Student: This site on acyl carrier protein mixes greasy helical side chains with acidic and basic ones. How does a nanobody cover the first kind while accommodating the charges?

The target is: MSIDSTAPTPAPGPASDGFTLDDYVRFVNDEIGMPLAPEQVAADFDELPDWDSLYLLKLVTALEPAIGRKVPVGKVLEARSLKEIYELAVTG

The starting nanobody is: QLQLVESGGGLVQAGGSLRLSCTASGSTSIMGWFRQGPGKEREFVAVIDRKRGSTYYVDSVKGRFTISRDNAKNTLYLQMNSLKSEDTAVYYCAAIESGGSRIDYWGKGTRVTVSS

Computed backbone of the complex, before any changes:
């Protein structure tokens, strides 16, 4: 018995079933509490006025359960943008 | 420019313990340890933030390694217990400078060899 048999088409799924860039932008705003517009997601952190490197651990620890997978924390700590972190999280 | 100097590496028997230190020449927001074993890519070990003392560890070291920092001395520590041969590596201190955005500063590394 799988959970897929009870879902409408398509289910609003677990985080690992298509965690989109739009989902991520909302997640950063709502769960991390850092104001982020969609056009800022690719900005270098040095150009992002509300970025604080202390958000990094908050982001990683909140993302892992949201997407249902481990995040490559070492690469995240070297990332230059929120988009890069998103890409590492969904592909790593 | 921020400088990081590690110490405390050496040769130790499996099951043994070592404590690594890393002194930063200035203030940091996040410090961590990475390691590079023979023939392997550099991998993340542990990180700690300055403000909350929040930590994150790679799964393979949880319960055996403890990261800590002394903010007054700008010094990072890694207590390594129950060492295994797979822990053999050069251990690198890494940091985000206060006001910085990402890890941009690395030490030269300290070698840890775990013999069986």
């Amino acid at each position: 018995m799988s959970i897929d048999s009870t879902a409408p088409t398509p289910a609003p799924g677990p985080a690992s079933d298509g965690f989109t860039l739009d989902d991520y932008v909302r997640f950063v705003n709502d769960e991390i509490g850092m104001p982020l517009a969609p056009e800022q997601v690719a900005a270098d952190f040095d150009e992002l006025p509300d970025w604080d490197s202390l958000y990094l651990l908050k982001l990683v620890t909140a993302l892992e359960p949201a997407i249902g997978r481990k995040v490559p924390v070492g690469k995240v700590l070297e990332a230059r943008s929120l988009k890069e972190i998103y890409e590492l999280a969904v592909t790593g | 420019q921020l400088q990081l100097v590690e110490s405390g590496g050496g040769l130790v028997q499996a099951g043994g313990s070592l404590r690594l230190s890393c002194t930063a020449s200035g203030s940091t927001s996040i410090m961590g340890w990475f390691r590079q074993g023979p023939g392997k890519e550099r991998e993340f070990v542990a990180v700690i933030d300055r403000k909350r003392g929040s930590t994150y560890y790679v799964d393979s070291v949880k319960g055996r390694f403890t990261i800590s920092r002394d903010n007054a001395k700008n010094t990072l520590y890694l207590q390594m217990n129950s060492l295994k041969s797979e822990d053999t590596a050069v251990y690198y201190c890494a940091a985000i400078e206060s006001g910085g955005s990402r890890i941009d500063y690395w030490g030269k590394g300290t070698r840890v060899t775990v013999s069986s």

Tutor: We can compare each mutant with the current lead, the best design so far. All structures and binding effects here are computed estimates that experiments would have to confirm. Numbering runs sequentially along each chain, not by an antibody scheme.

Student: How do arginine in place of the binder's Lys51 and serine in place of Asp104 look for binding?

Tutor: Unremarkable, with predicted binding about unchanged, so neither is kept. Arginine lies against target Leu54 as lysine does, and position 104 makes no lasting contact either way.

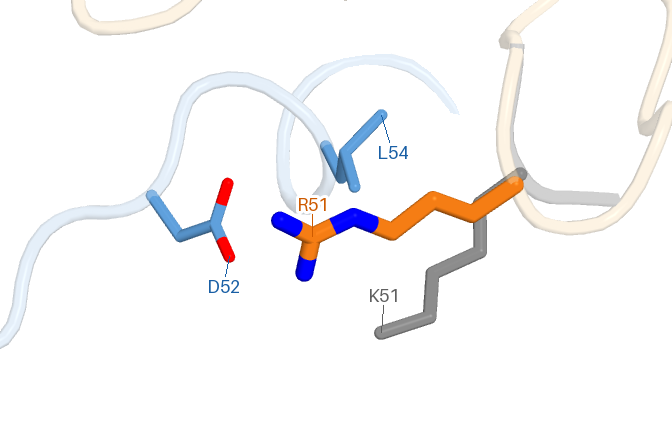
Arginine in place of Lys51 near target Asp52 and Leu54, with the old side chain gray, the new orange and the target blue. Here and below, any dashes link polar atoms that lie close in one sampled model; only those that persist from model to model count as bonds in the text.

Student: Do aspartates in place of Ser29 and Arg52, with threonine in place of Arg102, favour binding or disfavour it?

Tutor: They favour it in the prediction, making this the current lead. Asp29 keeps the hydrogen bond to target Ser53 and adds contact with Leu54, despite the target's nearby Asp52. Binder position 52 stays unengaged. Thr102 gives up salt bridges to target Asp44 and Asp46 but hydrogen-bonds to the Leu77 and Ala79 backbones. Removing a positive charge beside target Arg80 may help, though no edit is isolated.

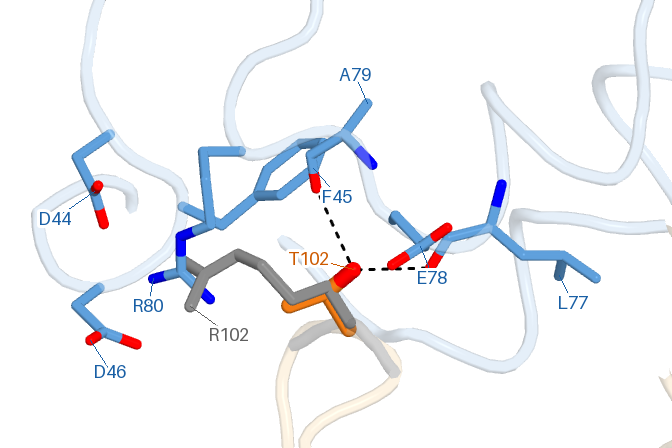
Threonine in place of Arg102, near target Asp44, Asp46 and Arg80.

Student: Would aspartate in place of Ser54 and leucine in place of Ile103 help or hurt?

Tutor: Help, by the modelling, and both carry forward. Leu103 retains the backbone hydrogen bond and packing with target Leu77 and also reaches Glu78. Position 54 only grazes target Leu57, before and after. Either edit could be responsible.

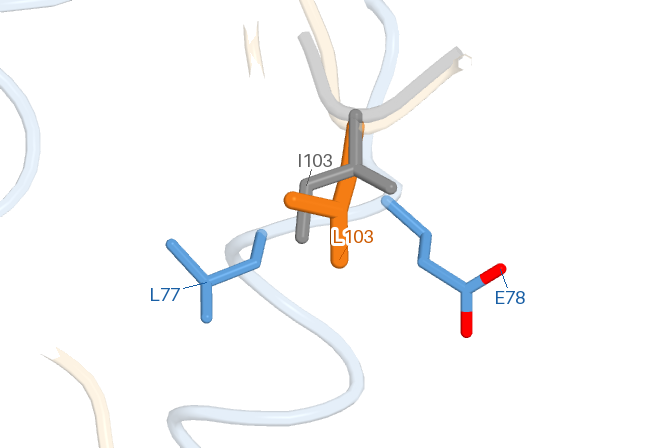
Leucine in place of Ile103, beside target Leu77 and Glu78.

Student: With valine in place of Ile48, is binding tightened or loosened?

Tutor: Seemingly neither, as computed, so the current lead stands. Both side chains merely brush target Leu57.

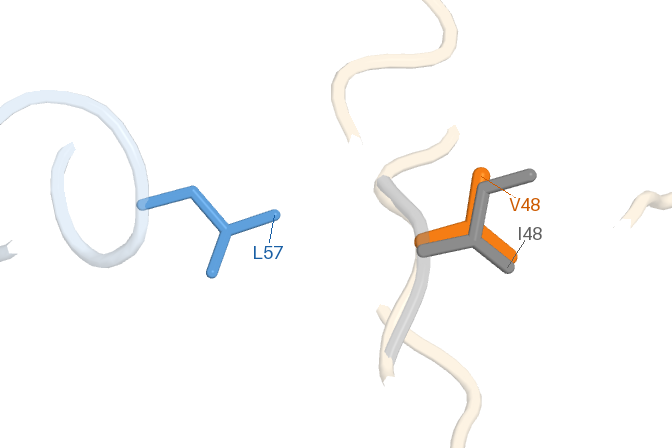
Valine in place of Ile48, near target Leu57.

Student: Is binding impaired by histidine in place of Thr102?

Tutor: Not at all; it's predicted to be enhanced, and this becomes the current lead. Threonine by now only rests against target Arg80. Histidine hydrogen-bonds to Asp44, Asp46 and Arg80 and lies against Phe45. Its often neutral ring can donate and accept hydrogen bonds, which plausibly suits these mixed charges, even though binder Leu103 loses its backbone bond and its contact with target Glu78.

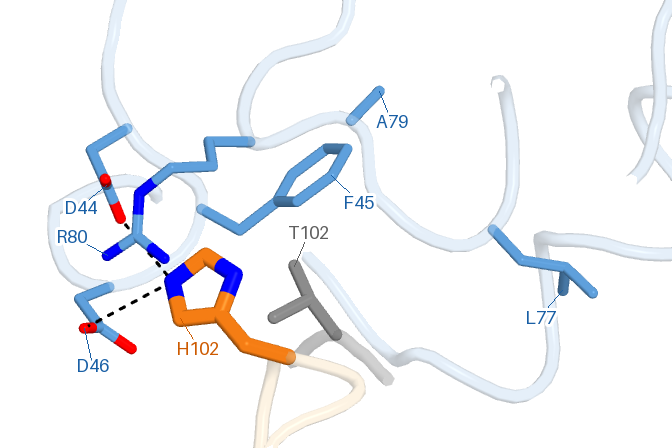
Histidine in place of Thr102, among target Asp44, Phe45, Asp46 and Arg80.

Student: How does asparagine in place of Gly100 look?

Tutor: Poor; modelled binding deteriorates. A glancing contact with target Ser53 becomes a backbone hydrogen bond, but binder Arg42 loses its salt bridge to target Glu78, and His102 its bond to target Asp44. Perhaps the loop needs glycine's flexibility.

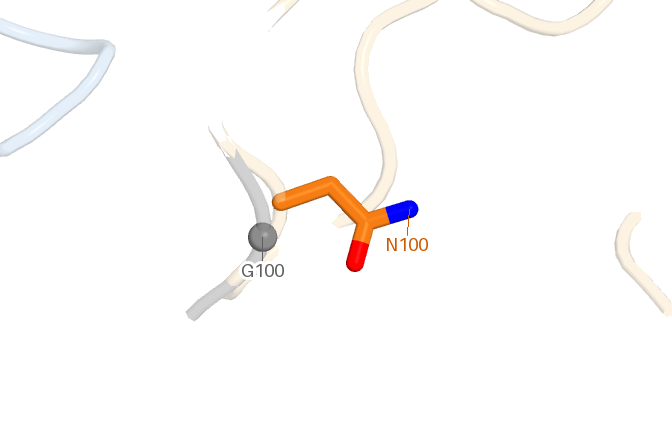
Asparagine in place of Gly100, with no target residue close enough to draw.

Student: Does leucine in place of Ile96 favour binding or disfavour it?

Tutor: It strongly disfavours predicted binding. Both isomers touch target Ser53, but binder His102 loses target Asp44 and Phe45, while backbone bonds form elsewhere. The different branching may reposition the loop.

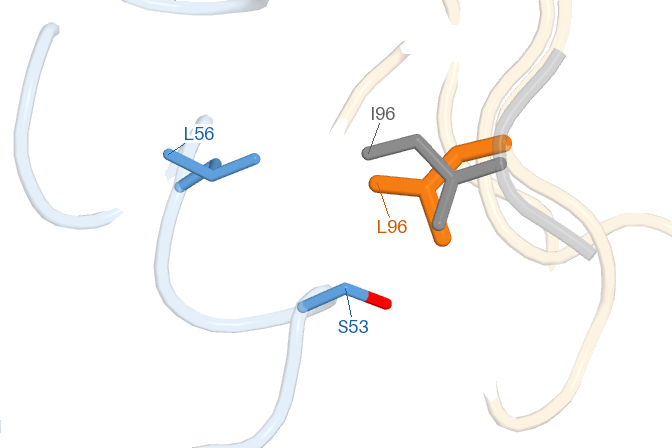
Leucine in place of Ile96, near target Ser53 and Leu56.

Student: Would valine in place of Asp29 help or hurt?

Tutor: It's expected to hurt. Valine still meets target Leu54 and removes the like charge near the target's Asp52, but forfeits the hydrogen bond to Ser53, which may matter more.

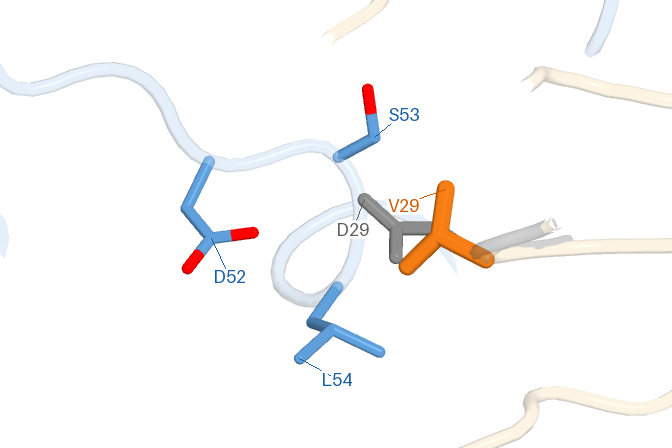
Valine in place of Asp29, beside target Asp52, Ser53 and Leu54.

Student: With asparagine in place of Ile30, is binding tightened or loosened?

Tutor: Greatly loosened, by the look of the prediction. Isoleucine sits against target Ser53, but this mutant cannot be placed reliably, so its contacts are unknown. Lost hydrophobic packing is only a guess.

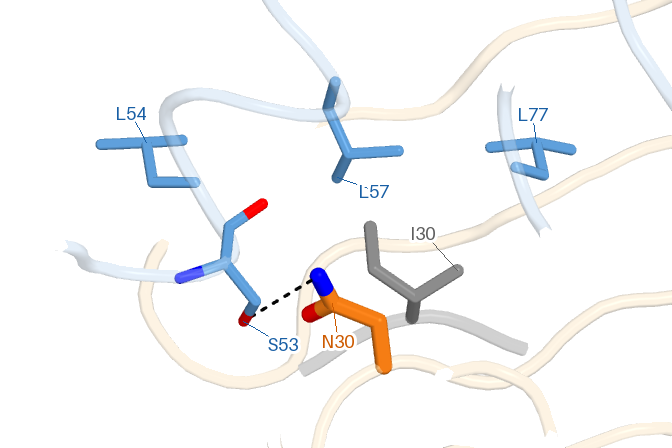
Asparagine in place of Ile30, with target Ser53, Leu54, Leu57 and Leu77.

Student: Is binding impaired by methionines in place of Ile48 and Leu103?

Tutor: Yes, impaired, as modelled. Position 48 still skims target Leu57, and Met103 keeps contact with target Leu77, regaining the backbone bond. However, binder His102 lets go of target Asp44 and Phe45, a possible cause that can't be pinned on either edit.

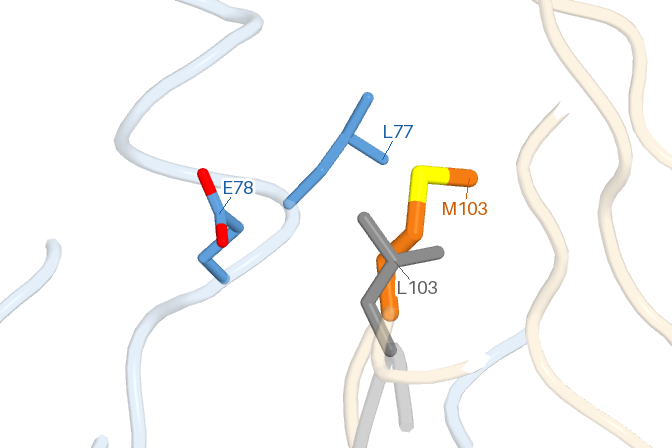
Methionine in place of Leu103, beside target Leu77 and Glu78.

Student: How do serine in place of Asp29 and arginine in place of His102 look?

Tutor: Very poor; computed binding deteriorates sharply. Serine maintains the contacts with target Ser53 and Leu54. Arginine forms salt bridges with target Asp44 and Asp46, but loses Phe45 and brings positive charge near Arg80. Those costs may outweigh the bridges, though serine could contribute.

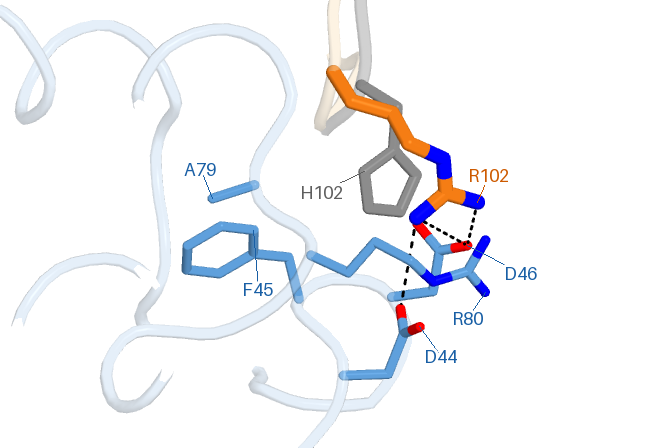
Arginine in place of His102, near target Asp44, Phe45, Asp46 and Arg80.

Student: Do those same two edits, plus arginine in place of Lys51, favour binding or disfavour it?

Tutor: They heavily disfavour it in the prediction. Arg51 gains a salt bridge to target Asp52, but Ser29 loses target Leu54, and binder Asp49 loses target Leu57. Arg102 bridges only to target Asp46 and remains near Arg80.

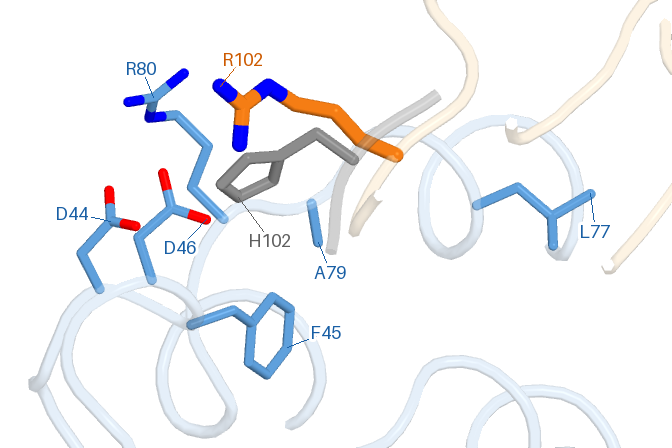
Arginine in place of His102, with target Asp46, Leu77 and Arg80.

Student: Would asparagine in place of Asp49 and histidine in place of Leu103 help or hurt?

Tutor: Hurt badly, the modelling says. In the current lead, Asp49 lies against target Leu54 and Leu57, and Leu103 against target Leu77. No trustworthy arrangement emerges for the mutant, so contacts can't explain the loss.

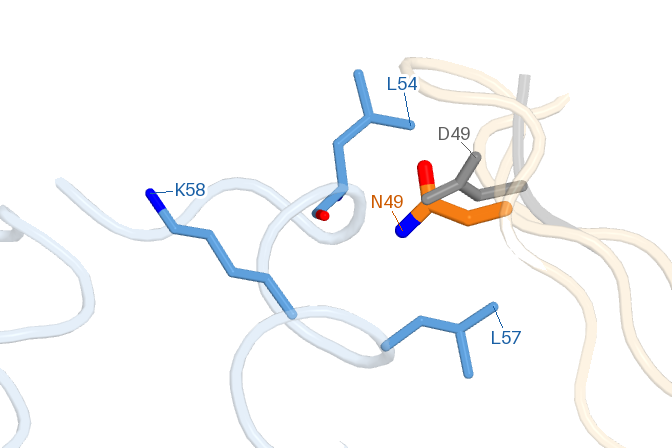
Asparagine in place of Asp49, laid onto the current lead's pose near target Leu54, Leu57 and Lys58.

Student: With methionine in place of Lys51, threonine in place of Ser101 and tyrosine in place of His102, is binding tightened or loosened?

Tutor: Loosened, as predicted. Met51 still touches target Leu54, while Thr101 loses the hydrogen bond to target Asp46. Tyr102 bonds to target Asp46 and the Phe45 backbone but lacks histidine's bonds to Asp44 and Arg80. Binder Leu103 also leaves target Leu77. Any of these losses might matter.

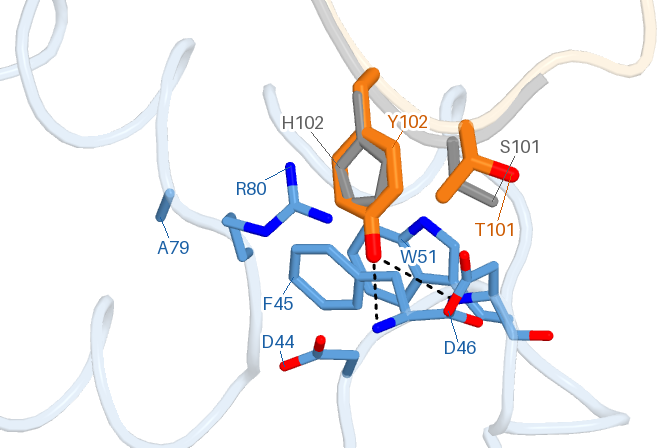
Tyrosine in place of His102 and threonine in place of Ser101, near target Phe45, Asp46 and Arg80.

Student: Is binding impaired by histidine in place of Tyr56?

Tutor: No, predicted binding is preserved, though the edit isn't adopted. Both rings cover target Val60 and Val73, and a hydrogen bond to Thr61 replaces the one to Glu64, apparently an even trade.

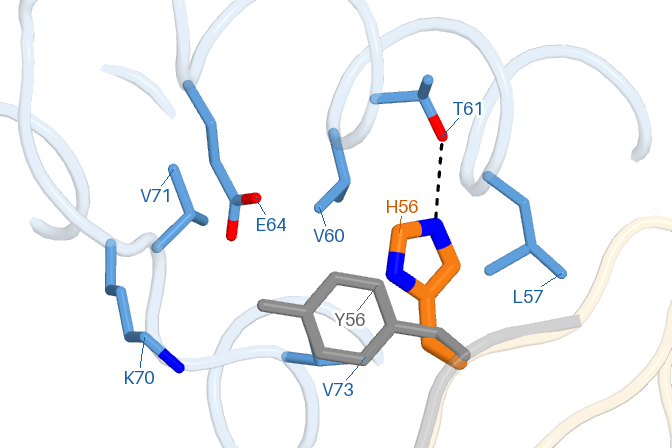
Histidine in place of Tyr56, near target Val60, Thr61, Glu64 and Val73.

Student: How do glycine in place of Asp29 and arginine in place of His102 look?

Tutor: Very poor; modelled binding falls steeply. Glycine loses the bond to target Ser53 and hardly reaches Leu54. Arginine sits against the like-charged target Arg80 without histidine's hydrogen bonds. Both edits may be costly.

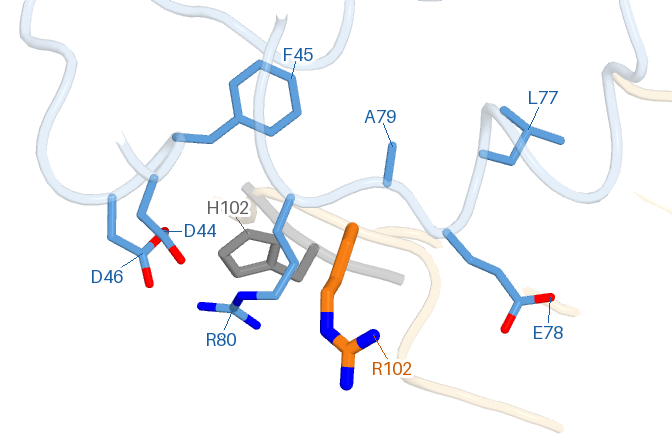
Arginine in place of His102, with target Asp44, Asp46, Glu78 and Arg80.

Student: Does lysine in place of Asp29, with phenylalanines in place of Val47 and Tyr56, favour binding or disfavour it?

Tutor: It strongly disfavours computed binding. Lys29 swaps the hydrogen bond to target Ser53 for a salt bridge to target Asp52. Phe47 adds contact with target Val60, and Phe56 loses the bond to target Glu64. Lost hydrogen bonds or crowding could be responsible, but the edits can't be separated.

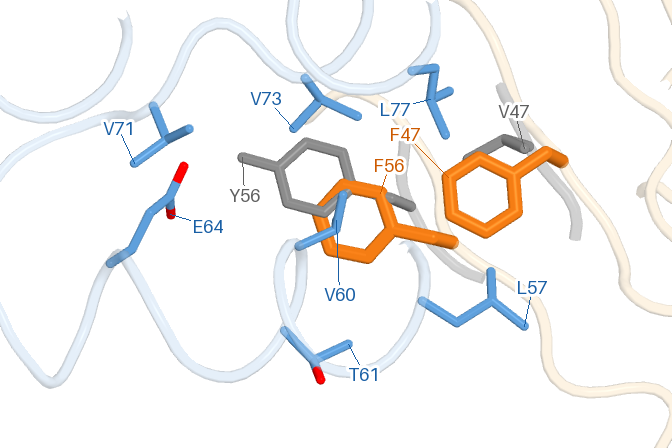
Phenylalanines in place of Tyr56 and Val47, near target Leu57, Val60, Glu64 and Leu77.

Student: Which design is best overall?

Tutor: The current lead, with aspartates in place of Ser29, Arg52 and Ser54, histidine in place of Arg102 and leucine in place of Ile103. It is predicted to bind far better than the start, with a confidently modelled interface.

Its sequence is: QLQLVESGGGLVQAGGSLRLSCTASGSTDIMGWFRQGPGKEREFVAVIDRKDGDTYYVDSVKGRFTISRDNAKNTLYLQMNSLKSEDTAVYYCAAIESGGSHLDYWGKGTRVTVSS

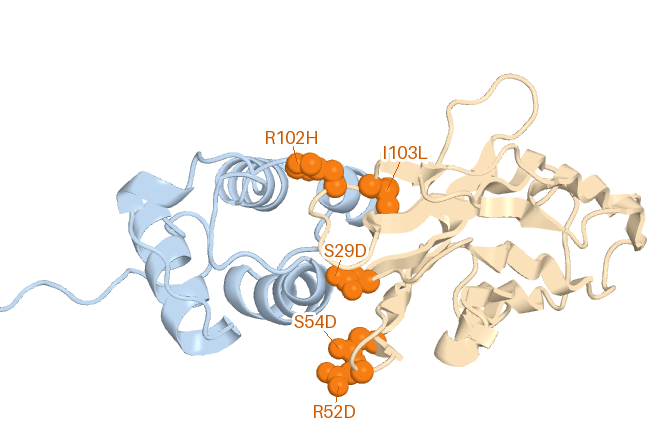
The whole complex, with the target pale blue, the binder pale orange and the changed side chains as orange spheres.

Student: So what does this target want from a binder?

Tutor: The predictions favour hydrophobic cover for target Leu77 and its neighbours, supplied by binder Phe34, Phe44, Val47 and Leu103, with a hydrogen-bonding ring, tyrosine or histidine, at 56. Binder Asp49, Lys51 and Asp54 line the target's Leu54 and Leu57 patch. Binder Arg42 and Asp59 form salt bridges to target Glu78 and Lys70, though no edit tests them.

At the polar loops, the predictions favour histidine at 102, linking target Asp44, Asp46 and Arg80, supported by binder Ser101. They also favour a hydrogen-bonding partner for target Ser53, such as aspartate, at 29. Keep the binder's Ile30, Ile96 and Gly100, since even swapping isoleucine for leucine at 96 is costly. Avoid arginine at 102, since every mutant restoring it fares far worse, albeit alongside other edits, and don't assume that an added salt bridge improves predicted binding.